The target is an HTH OST-type domain-containing protein from Rodentibacter trehalosifermentans, possibly a single domain of the full protein.

Target sequence: MKKNDDIESNINYDEIKKAFEKVEKNGTALLSTFAESLNRIGFQYKSHGYKRFFDFCNDLEGYEIISHDDDQTFSIKPQN

The binder is a nanobody, with this starting sequence: EVQLVESGGGLVQAGGSLRLSCVASGIRIPLAFIAWYRQPPGNERDWVATIIDDDIDYADSVKGRFTVSRDNAKNTLYLQMNSLEPEDTATYYCWDAIFDIWGQGTLVTVSS

The two are predicted to dock like this:
Amino acid sequence: MKKNDDIESNINYDEIKKAFEKVEKNGTALLSTFAESLNRIGFQYKSHGYKRFFDFCNDLEGYEIISHDDDQTFSIKPQN
Amino acid sequence: EVQLVESGGGLVQAGGSLRLSCVASGIRIPLAFIAWYRQPPGNERDWVATIIDDDIDYADSVKGRFTVSRDNAKNTLYLQMNSLEPEDTATYYCWDAIFDIWGQGTLVTVSS
């Protein structure tokens, strides 16, 4: 299947940015904290066709997931 | 393939204690956003506790009796259950909110 073409594709990137900015430290946020921040504003990644939050974040344009040493922690940051 | 596996359930008398474990197997993942749920016989799953990084929140019915802790070196989450009551009888599940993974459950039976 192509990248969720059959599902709501209009992600509100203003919401993404606001949720990220509330919890980032030095340009990076823990994936767990980012998940909580999005939940607090009512953002529902499942409405965009994702079962797992990780997969949603992995597809999120303009952001990238960072694996830390020994795969003990995942973070997310804006690309660039 | 990532799986969560609960263990430590069993039969215990009221007033007793048990410690449940939740471990990730397969690909190693952080247990950064985990919730414990329980399902009493014949009922729906009820929320018990949630741990997000260092922040832990408990259902009112278990506050002061149950404690969640994490051992990152063993990739294991623990649920310490003290002062158990017959109403705590249930199958206990752990759930990873980042990867949407449930464990198979471990049965806790508290007898009077």

Numbering runs sequentially along each chain and follows no antibody scheme. The site on the target includes a helical stretch with Ser32, Thr33, Ala35 and Glu36, a strand from Gln72 to Phe74, and the aromatic pair Phe53 and Phe54, which follows the basic Lys51 and Arg52. At the start, the nanobody's CDR1 loop meets the strand and the helical stretch, CDR2 lies against that same helix, and CDR3 meets the phenylalanines and basic residues. All structures and binding outcomes here are computed predictions, not measurements.

Each mutant is made from the parent sequence, the best design up to that point.

## Mutant 1: Ala32→Asp

With Ala32→Asp in CDR1, computed binding goes down sharply. The alanine only grazes target Ser32, and the aspartate mutant cannot be placed reliably on the target. A larger, charged group may be hard to fit and keep hydrated here. Alanine stays.

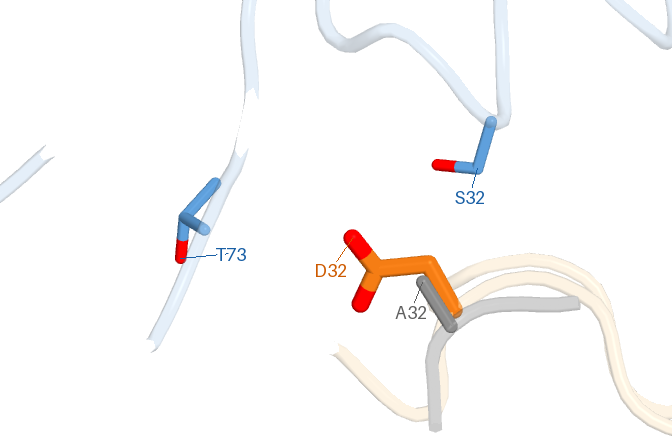
Ala32→Asp overlaid on the parent's pose near target Ser32 and Thr73, with the old side chain gray, the new one orange and target residues blue. Only one of the repeated predictions is pictured each time, with dashes for its possible hydrogen bonds; the description keeps to bonds found in a majority of the models.

## Mutant 2: Ile52→Leu

The CDR2 mutant Ile52→Leu is predicted to bind more weakly. Isoleucine rests against target Glu36, while leucine yields no dependable complex. The two are isomers, so shape is the likely cause: isoleucine branches next to the backbone, and leucine one carbon farther out. The change is dropped.

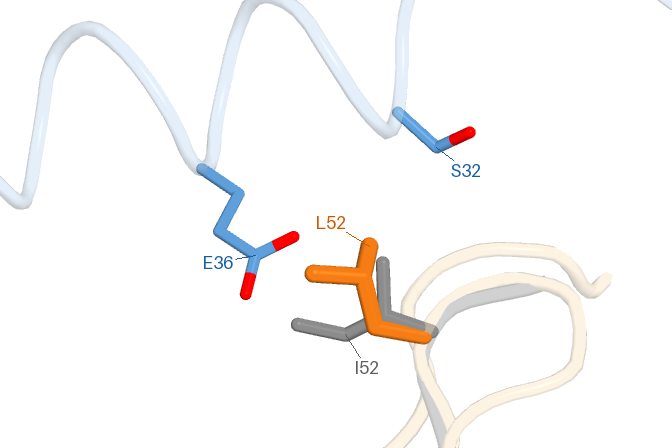
Ile52→Leu overlaid on the parent's pose, with target Ser32 and Glu36.

## Mutant 3: Phe33→Ser

Phe33→Ser in CDR1 lowers computed binding. The parent's ring lies against target Ala35, and without it the binding geometry is uncertain. Small, polar serine probably cannot replace that nonpolar contact, and phenylalanine is retained.

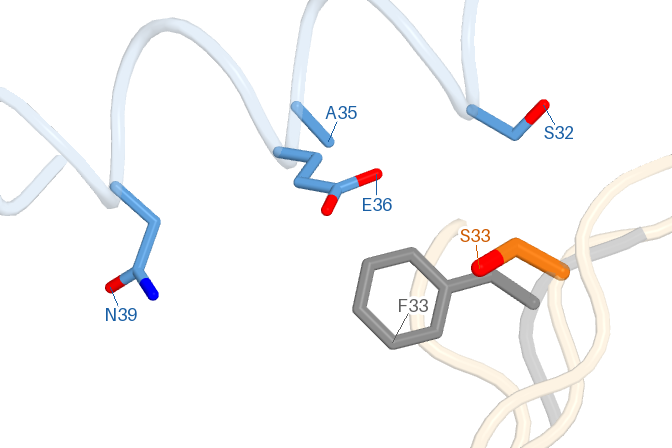
Phe33→Ser beside target Ser32, Ala35, Glu36 and Asn39.

## Mutant 4: Asp53→Glu

Computed binding goes up with Asp53→Glu in CDR2. Aspartate hydrogen-bonds to target Ser32 and Thr33, whereas the longer glutamate only brushes target Leu30 and Thr33.

The gains appear in CDR1. Binder Leu31 acquires a backbone hydrogen bond to target Ser32 and contact with target Thr73, and binder Phe33 now also meets target Ser32, although binder Pro30 loses contact with target Gln72. Giving up the aspartate's hydrogen bonds may let the neighboring loop settle better. This mutant becomes the parent sequence.

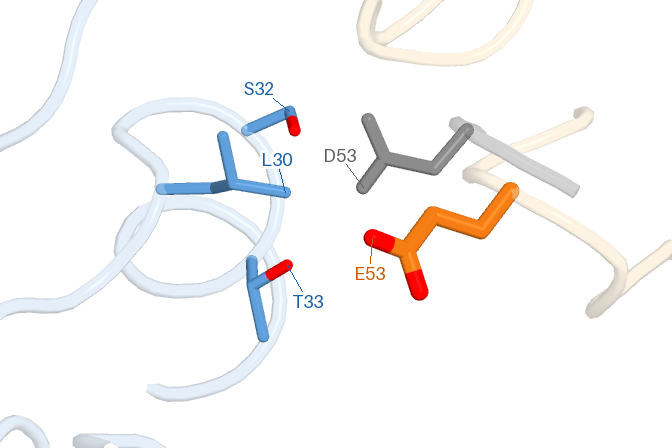
Asp53→Glu with target Leu30, Ser32 and Thr33.

## Mutant 5: positions 26, 33 and 98

Gly26→Leu and Phe33→Asn in CDR1, with Ile98→Lys in CDR3, send computed binding far down. In the parent, Gly26 skims target Asp71 and Gln72, and Phe33 covers target Ser32 and Ala35. Ile98 nestles among target Leu31, Phe53 and Phe54, and its backbone hydrogen-bonds to the backbone of those phenylalanines.

No credible complex emerges for the mutant, which is discarded. Putting polar or charged groups in place of hydrophobic contacts is plausibly costly, but the changes cannot be judged separately.

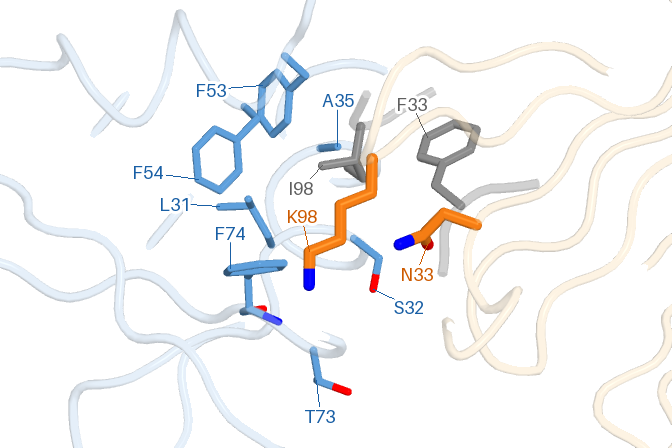
Ile98→Lys and Phe33→Asn overlaid on the parent's pose, near target Leu31, Ala35, Phe53 and Phe54.

## Mutant 6: Ala97→Met

The nanobody is predicted to bind much more weakly with Ala97→Met in CDR3. Alanine makes a backbone hydrogen bond to target Tyr45, while the mutant has no well-defined position. Methionine offers the same backbone, so its bulk may crowd the interface or distort the loop. Alanine remains.

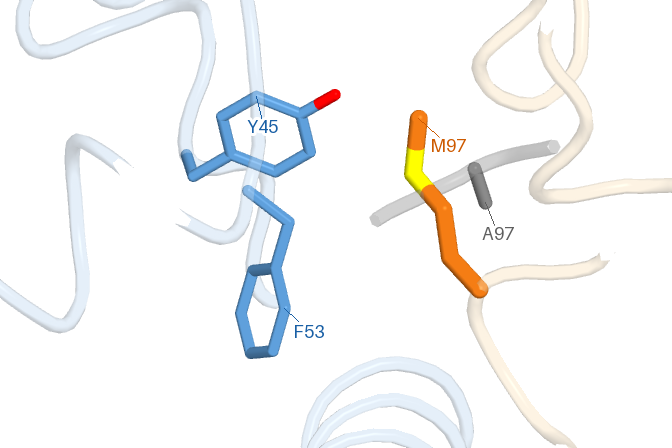
Ala97→Met next to target Tyr45 and Phe53.

## Mutant 7: Asp100→Glu

Asp100→Glu in CDR3 raises computed binding by a large margin. Aspartate lies against target Lys51 and forms a salt bridge with it, whereas glutamate pairs with target Lys46. The extra methylene may carry the same charge to a better-placed partner. The gain comes despite a lost salt bridge between binder Asp55 and target Arg40, and Glu100 is carried forward.

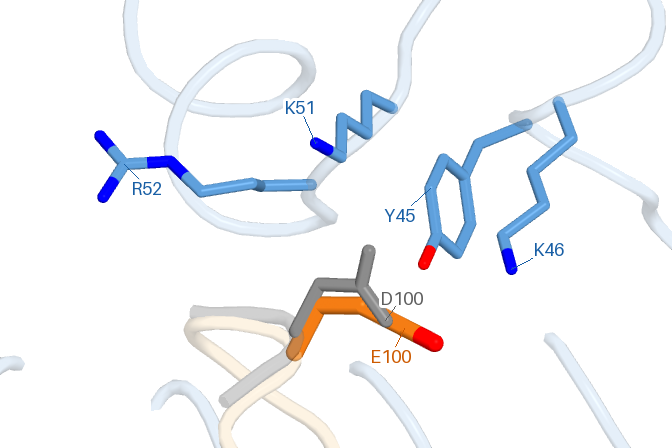
Asp100→Glu among target Tyr45, Lys46, Lys51 and Arg52.

## Mutant 8: positions 28, 31 and 98

Combining Arg28→Thr and Leu31→Lys in CDR1 with Ile98→Tyr in CDR3 makes computed binding fall steeply. In the parent, Arg28 lies along target Gln72 with a hydrogen bond between their backbones, and binder Leu31 contacts target Leu30 and Thr73. The mutant's placement is unresolved. A charge beside target Leu30 or a bulky ring against the target phenylalanines could be responsible, but neither is isolated. None of the changes is kept.

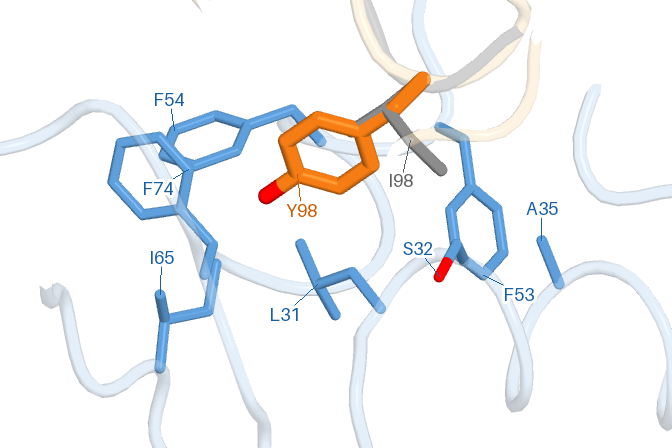
Ile98→Tyr overlaid on the parent's pose, near target Leu31, Phe53, Phe54 and Phe74.

## Mutant 9: positions 26, 52 and 98

Gly26→Tyr, Ile52→Tyr and Ile98→Asp, one in each CDR, give far weaker predicted binding. Large rings replace a glycine at the edge of the site and an isoleucine fitted against target Ser32 and Glu36, while a carboxylate replaces the side chain in the target's hydrophobic patch. Any of these could explain why no trustworthy complex appears. The parent sequence stands.

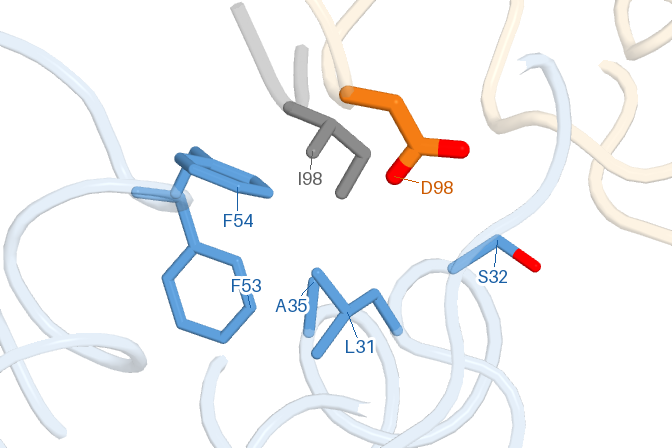
Ile98→Asp overlaid on the parent's pose, near target Leu31, Phe53 and Phe54.

## Mutant 10: Phe33→Asn

On its own, Phe33→Asn takes computed binding down a long way. The parent's ring now spans target Ser32, Ala35 and Glu36, and the asparagine mutant finds no clear docking position. Like the serine result, this suggests that the helix face needs broader cover than a small polar side chain gives. Phenylalanine is kept.

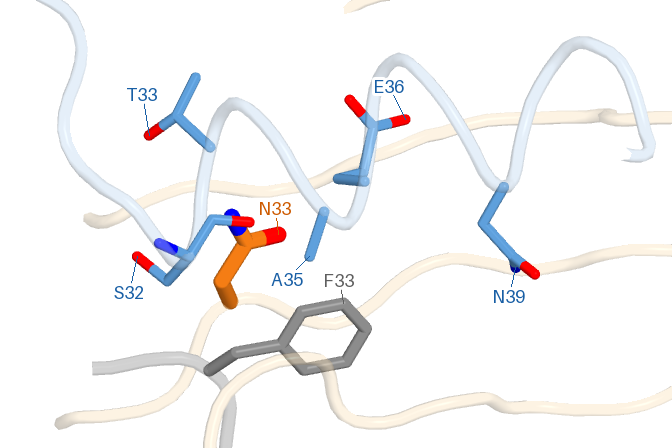
Phe33→Asn facing target Ser32, Thr33, Ala35, Glu36 and Asn39.

## Mutant 11: Leu31→Tyr

The CDR1 mutant Leu31→Tyr is predicted to bind more tightly. Both residues lean on target Leu30 and Thr73 and make a backbone hydrogen bond to target Ser32. The unchanged partners do not explain the gain, though a flat ring may cover them more fully. Tyr31 joins the parent sequence.

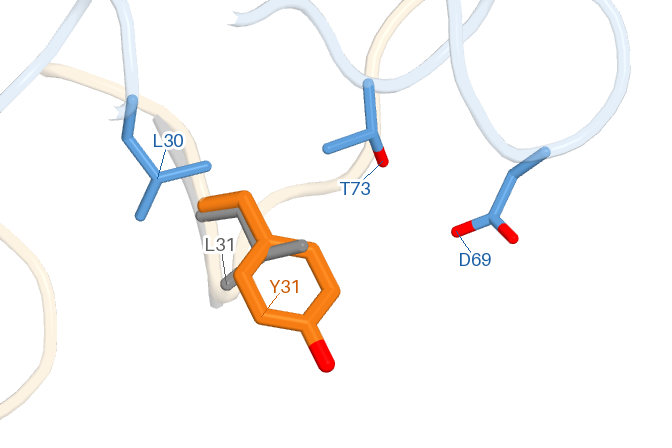
Leu31→Tyr with target Leu30, Asp69 and Thr73.

## Mutant 12: Phe33→Tyr

Phe33→Tyr leaves computed binding about level. Tyrosine preserves the ring's contacts with target Ser32, Ala35 and Glu36 and adds a hydrogen bond to target Asn39. Polar groups give up bonds to water when they pair, which may cancel the benefit. The parent keeps phenylalanine.

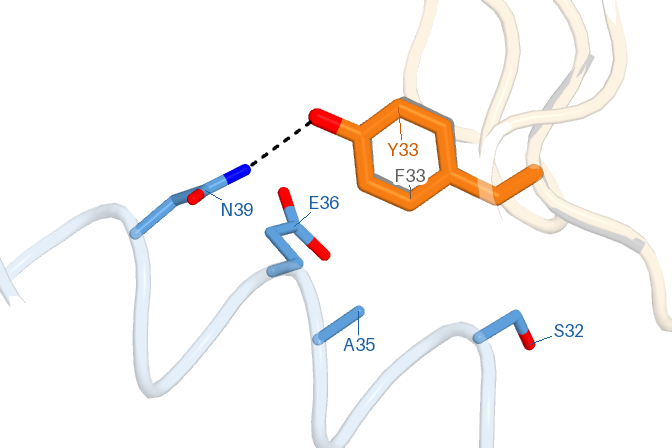
Phe33→Tyr alongside target Ser32, Ala35, Glu36 and Asn39.

## Mutant 13: Ile98→Phe

Computed binding drops heavily with Ile98→Phe alone. Isoleucine's fit against target Leu31, Phe53 and Phe54 gives way to an uncertain complex. Hydrophobicity is evidently not enough: the ring may be too large to fit while the backbones stay within hydrogen-bonding distance. Isoleucine stays.

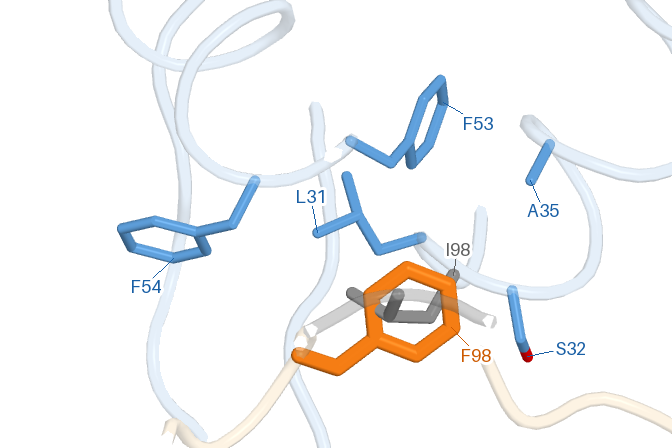
Ile98→Phe near target Leu31, Phe53 and Phe54.

## Mutant 14: positions 30, 34 and 52

With Pro30→Arg and Ile34→Leu in CDR1 and Ile52→Val in CDR2, computed binding goes up. Binder positions 30 and 34 have no persistent target contact in either parent or mutant. Valine keeps isoleucine's contacts with target Ser32 and Glu36 and adds target Thr33. Elsewhere, binder Arg28 gains contact with target Asp69 and binder Asp55 with target Glu36, while binder Asp57 brings a potentially repulsive charge near that glutamate.

Valine is smaller but retains the branch next to the backbone, which may let CDR2 sit closer. Its contribution is not isolated, and all three changes go forward.

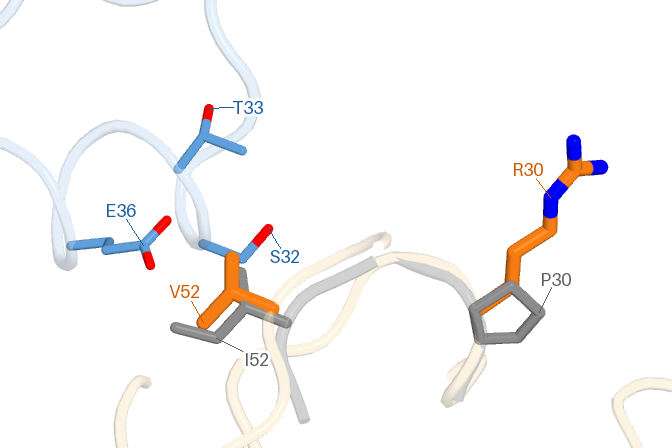
Ile52→Val and Pro30→Arg, with target Ser32, Thr33 and Glu36.

## Mutant 15: Arg28→Lys

Predicted binding is essentially unchanged by Arg28→Lys in CDR1. Lysine keeps the contacts with target Asp69 and Gln72, including the backbone hydrogen bond to the latter, so either long, positive side chain seems to serve. A new salt bridge between binder Asp57 and target Arg40 brings no clear advantage, and arginine remains.

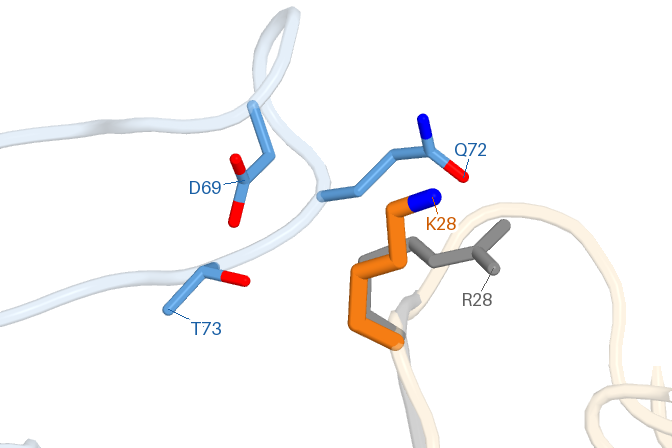
Arg28→Lys beside target Asp69, Gln72 and Thr73.

## Mutant 16: positions 28, 32 and 98

A mutant carrying Arg28→Met, Ala32→Gly and Ile98→Arg is predicted to bind far more weakly. It removes a positive charge beside target Asp69, makes the backbone near target Ser32 more flexible, and puts a charge where isoleucine met the hydrophobic patch. Without a reliable structure or separate tests, the cause stays open. The mutant is set aside.

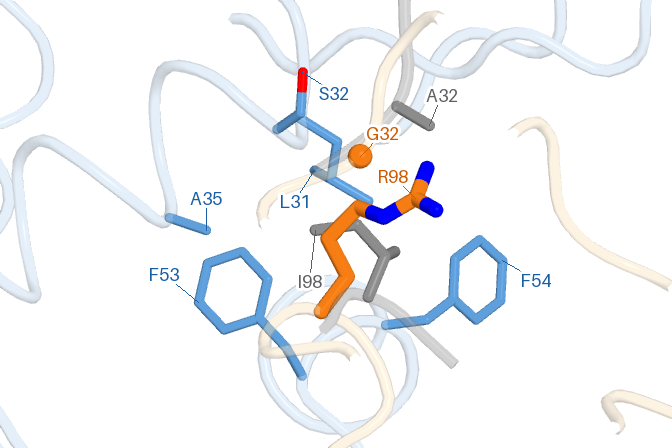
Ile98→Arg and Ala32→Gly near target Leu31, Ser32, Phe53 and Phe54.

## Mutant 17: positions 26, 32 and 98

Together, Gly26→Thr, Ala32→Gln and Ile98→Met greatly reduce computed binding. Threonine and glutamine make the same glancing contacts as the residues they replace. Methionine retains the backbone hydrogen bonds, but its side chain lies against target Leu31 and Ser32 and no longer against target Phe53 and Phe54. Losing that aromatic contact may matter, although the other changes could contribute. The parent sequence is unchanged.

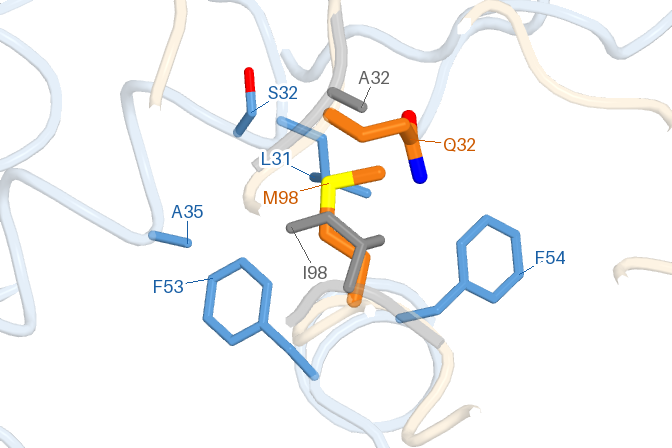
Ile98→Met and Ala32→Gln with target Leu31, Ser32, Phe53 and Phe54.

## Mutant 18: positions 32, 55 and 98

Computed binding goes far down with Ala32→Arg, Asp55→Lys and Ile98→Val. Arginine makes only light contact with target Ser32 and Gln72. In CDR2, Asp55 pairs with target Arg40 while sitting near the like charge of target Glu36, and lysine merely swaps the attracting and repelling partners. Valine holds the backbone hydrogen bonds and meets target Ser32 and Phe54, but loses side-chain contact with target Leu31 and Phe53.

The surrounding interface also shifts. Binder Phe33 and Glu53 gain hydrogen bonds to target Ser32 and Thr33, respectively. Binder Tyr31 loses its bond to target Ser32 and its contact with target Thr73, and binder Val52 leaves target Ser32. No single change can be blamed, and none is retained.

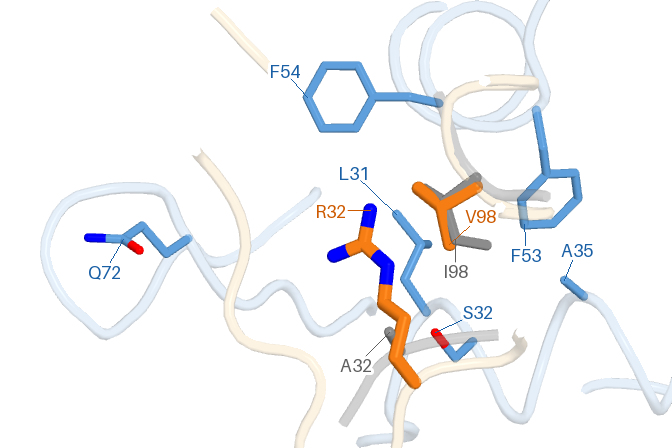
Ile98→Val and Ala32→Arg with target Leu31, Ser32, Phe53, Phe54 and Gln72.

## Mutant 19: Ile27→Val

Ile27→Val in CDR1 makes little difference to computed binding. Either side chain only skims target Gln72, so trimming a carbon probably costs little. The salt bridge between binder Asp57 and target Arg40 appears again without evident benefit. Isoleucine is kept.

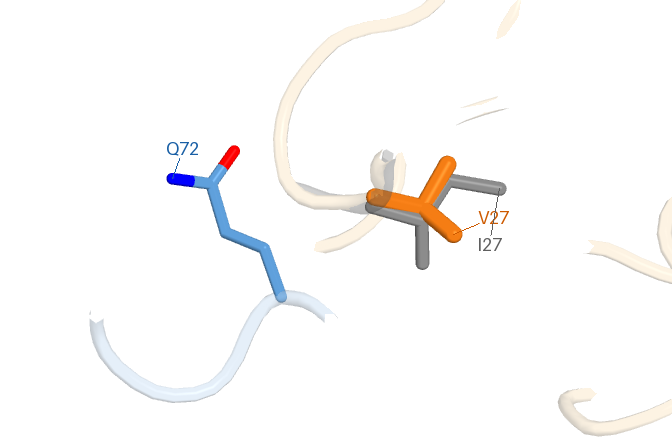
Ile27→Val next to target Gln72.

## What the target wants from a binder

The best design is mutant 14, which is predicted to bind far more tightly than the starting nanobody and has a confidently modelled interface. It carries Pro30→Arg, Leu31→Tyr, Ile34→Leu, Ile52→Val, Asp53→Glu and Asp100→Glu.

Final sequence: EVQLVESGGGLVQAGGSLRLSCVASGIRIRYAFLAWYRQPPGNERDWVATIVEDDIDYADSVKGRFTVSRDNAKNTLYLQMNSLEPEDTATYYCWDAIFEIWGQGTLVTVSS

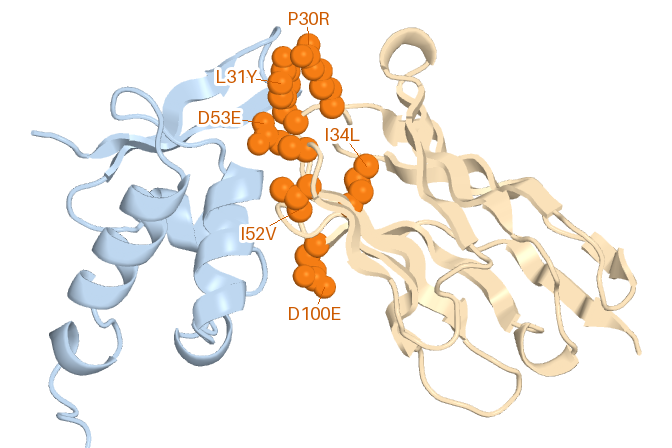
The final complex, with the target pale blue, the binder pale orange and side chains that differ from the start as orange spheres.

In CDR3, the predictions favor Ile98 against target Leu31, Phe53 and Phe54, held by backbone hydrogen bonds, and Glu100 reaching target Lys46. Binder Phe99 contacts target Phe54 and Phe74, though no mutant tests it.

In CDR1, they favor tyrosine at 31 over target Leu30 and Thr73, and phenylalanine or tyrosine at 33 across the helix. Arginine and lysine serve about equally at 28, beside target Asp69 and Gln72. In CDR2, they favor glutamate at 53, which ends up against target Leu30 and Thr33, and a compact, β-branched side chain at 52.

The predictions argue against small polar residues at binder position 33, aspartate at 32, leucine at 52, methionine at 97 and phenylalanine at 98. Every mutant that replaces binder Ala32 or Ile98 has much lower computed binding, so both are best left in place, although most of those mutants carry other changes too.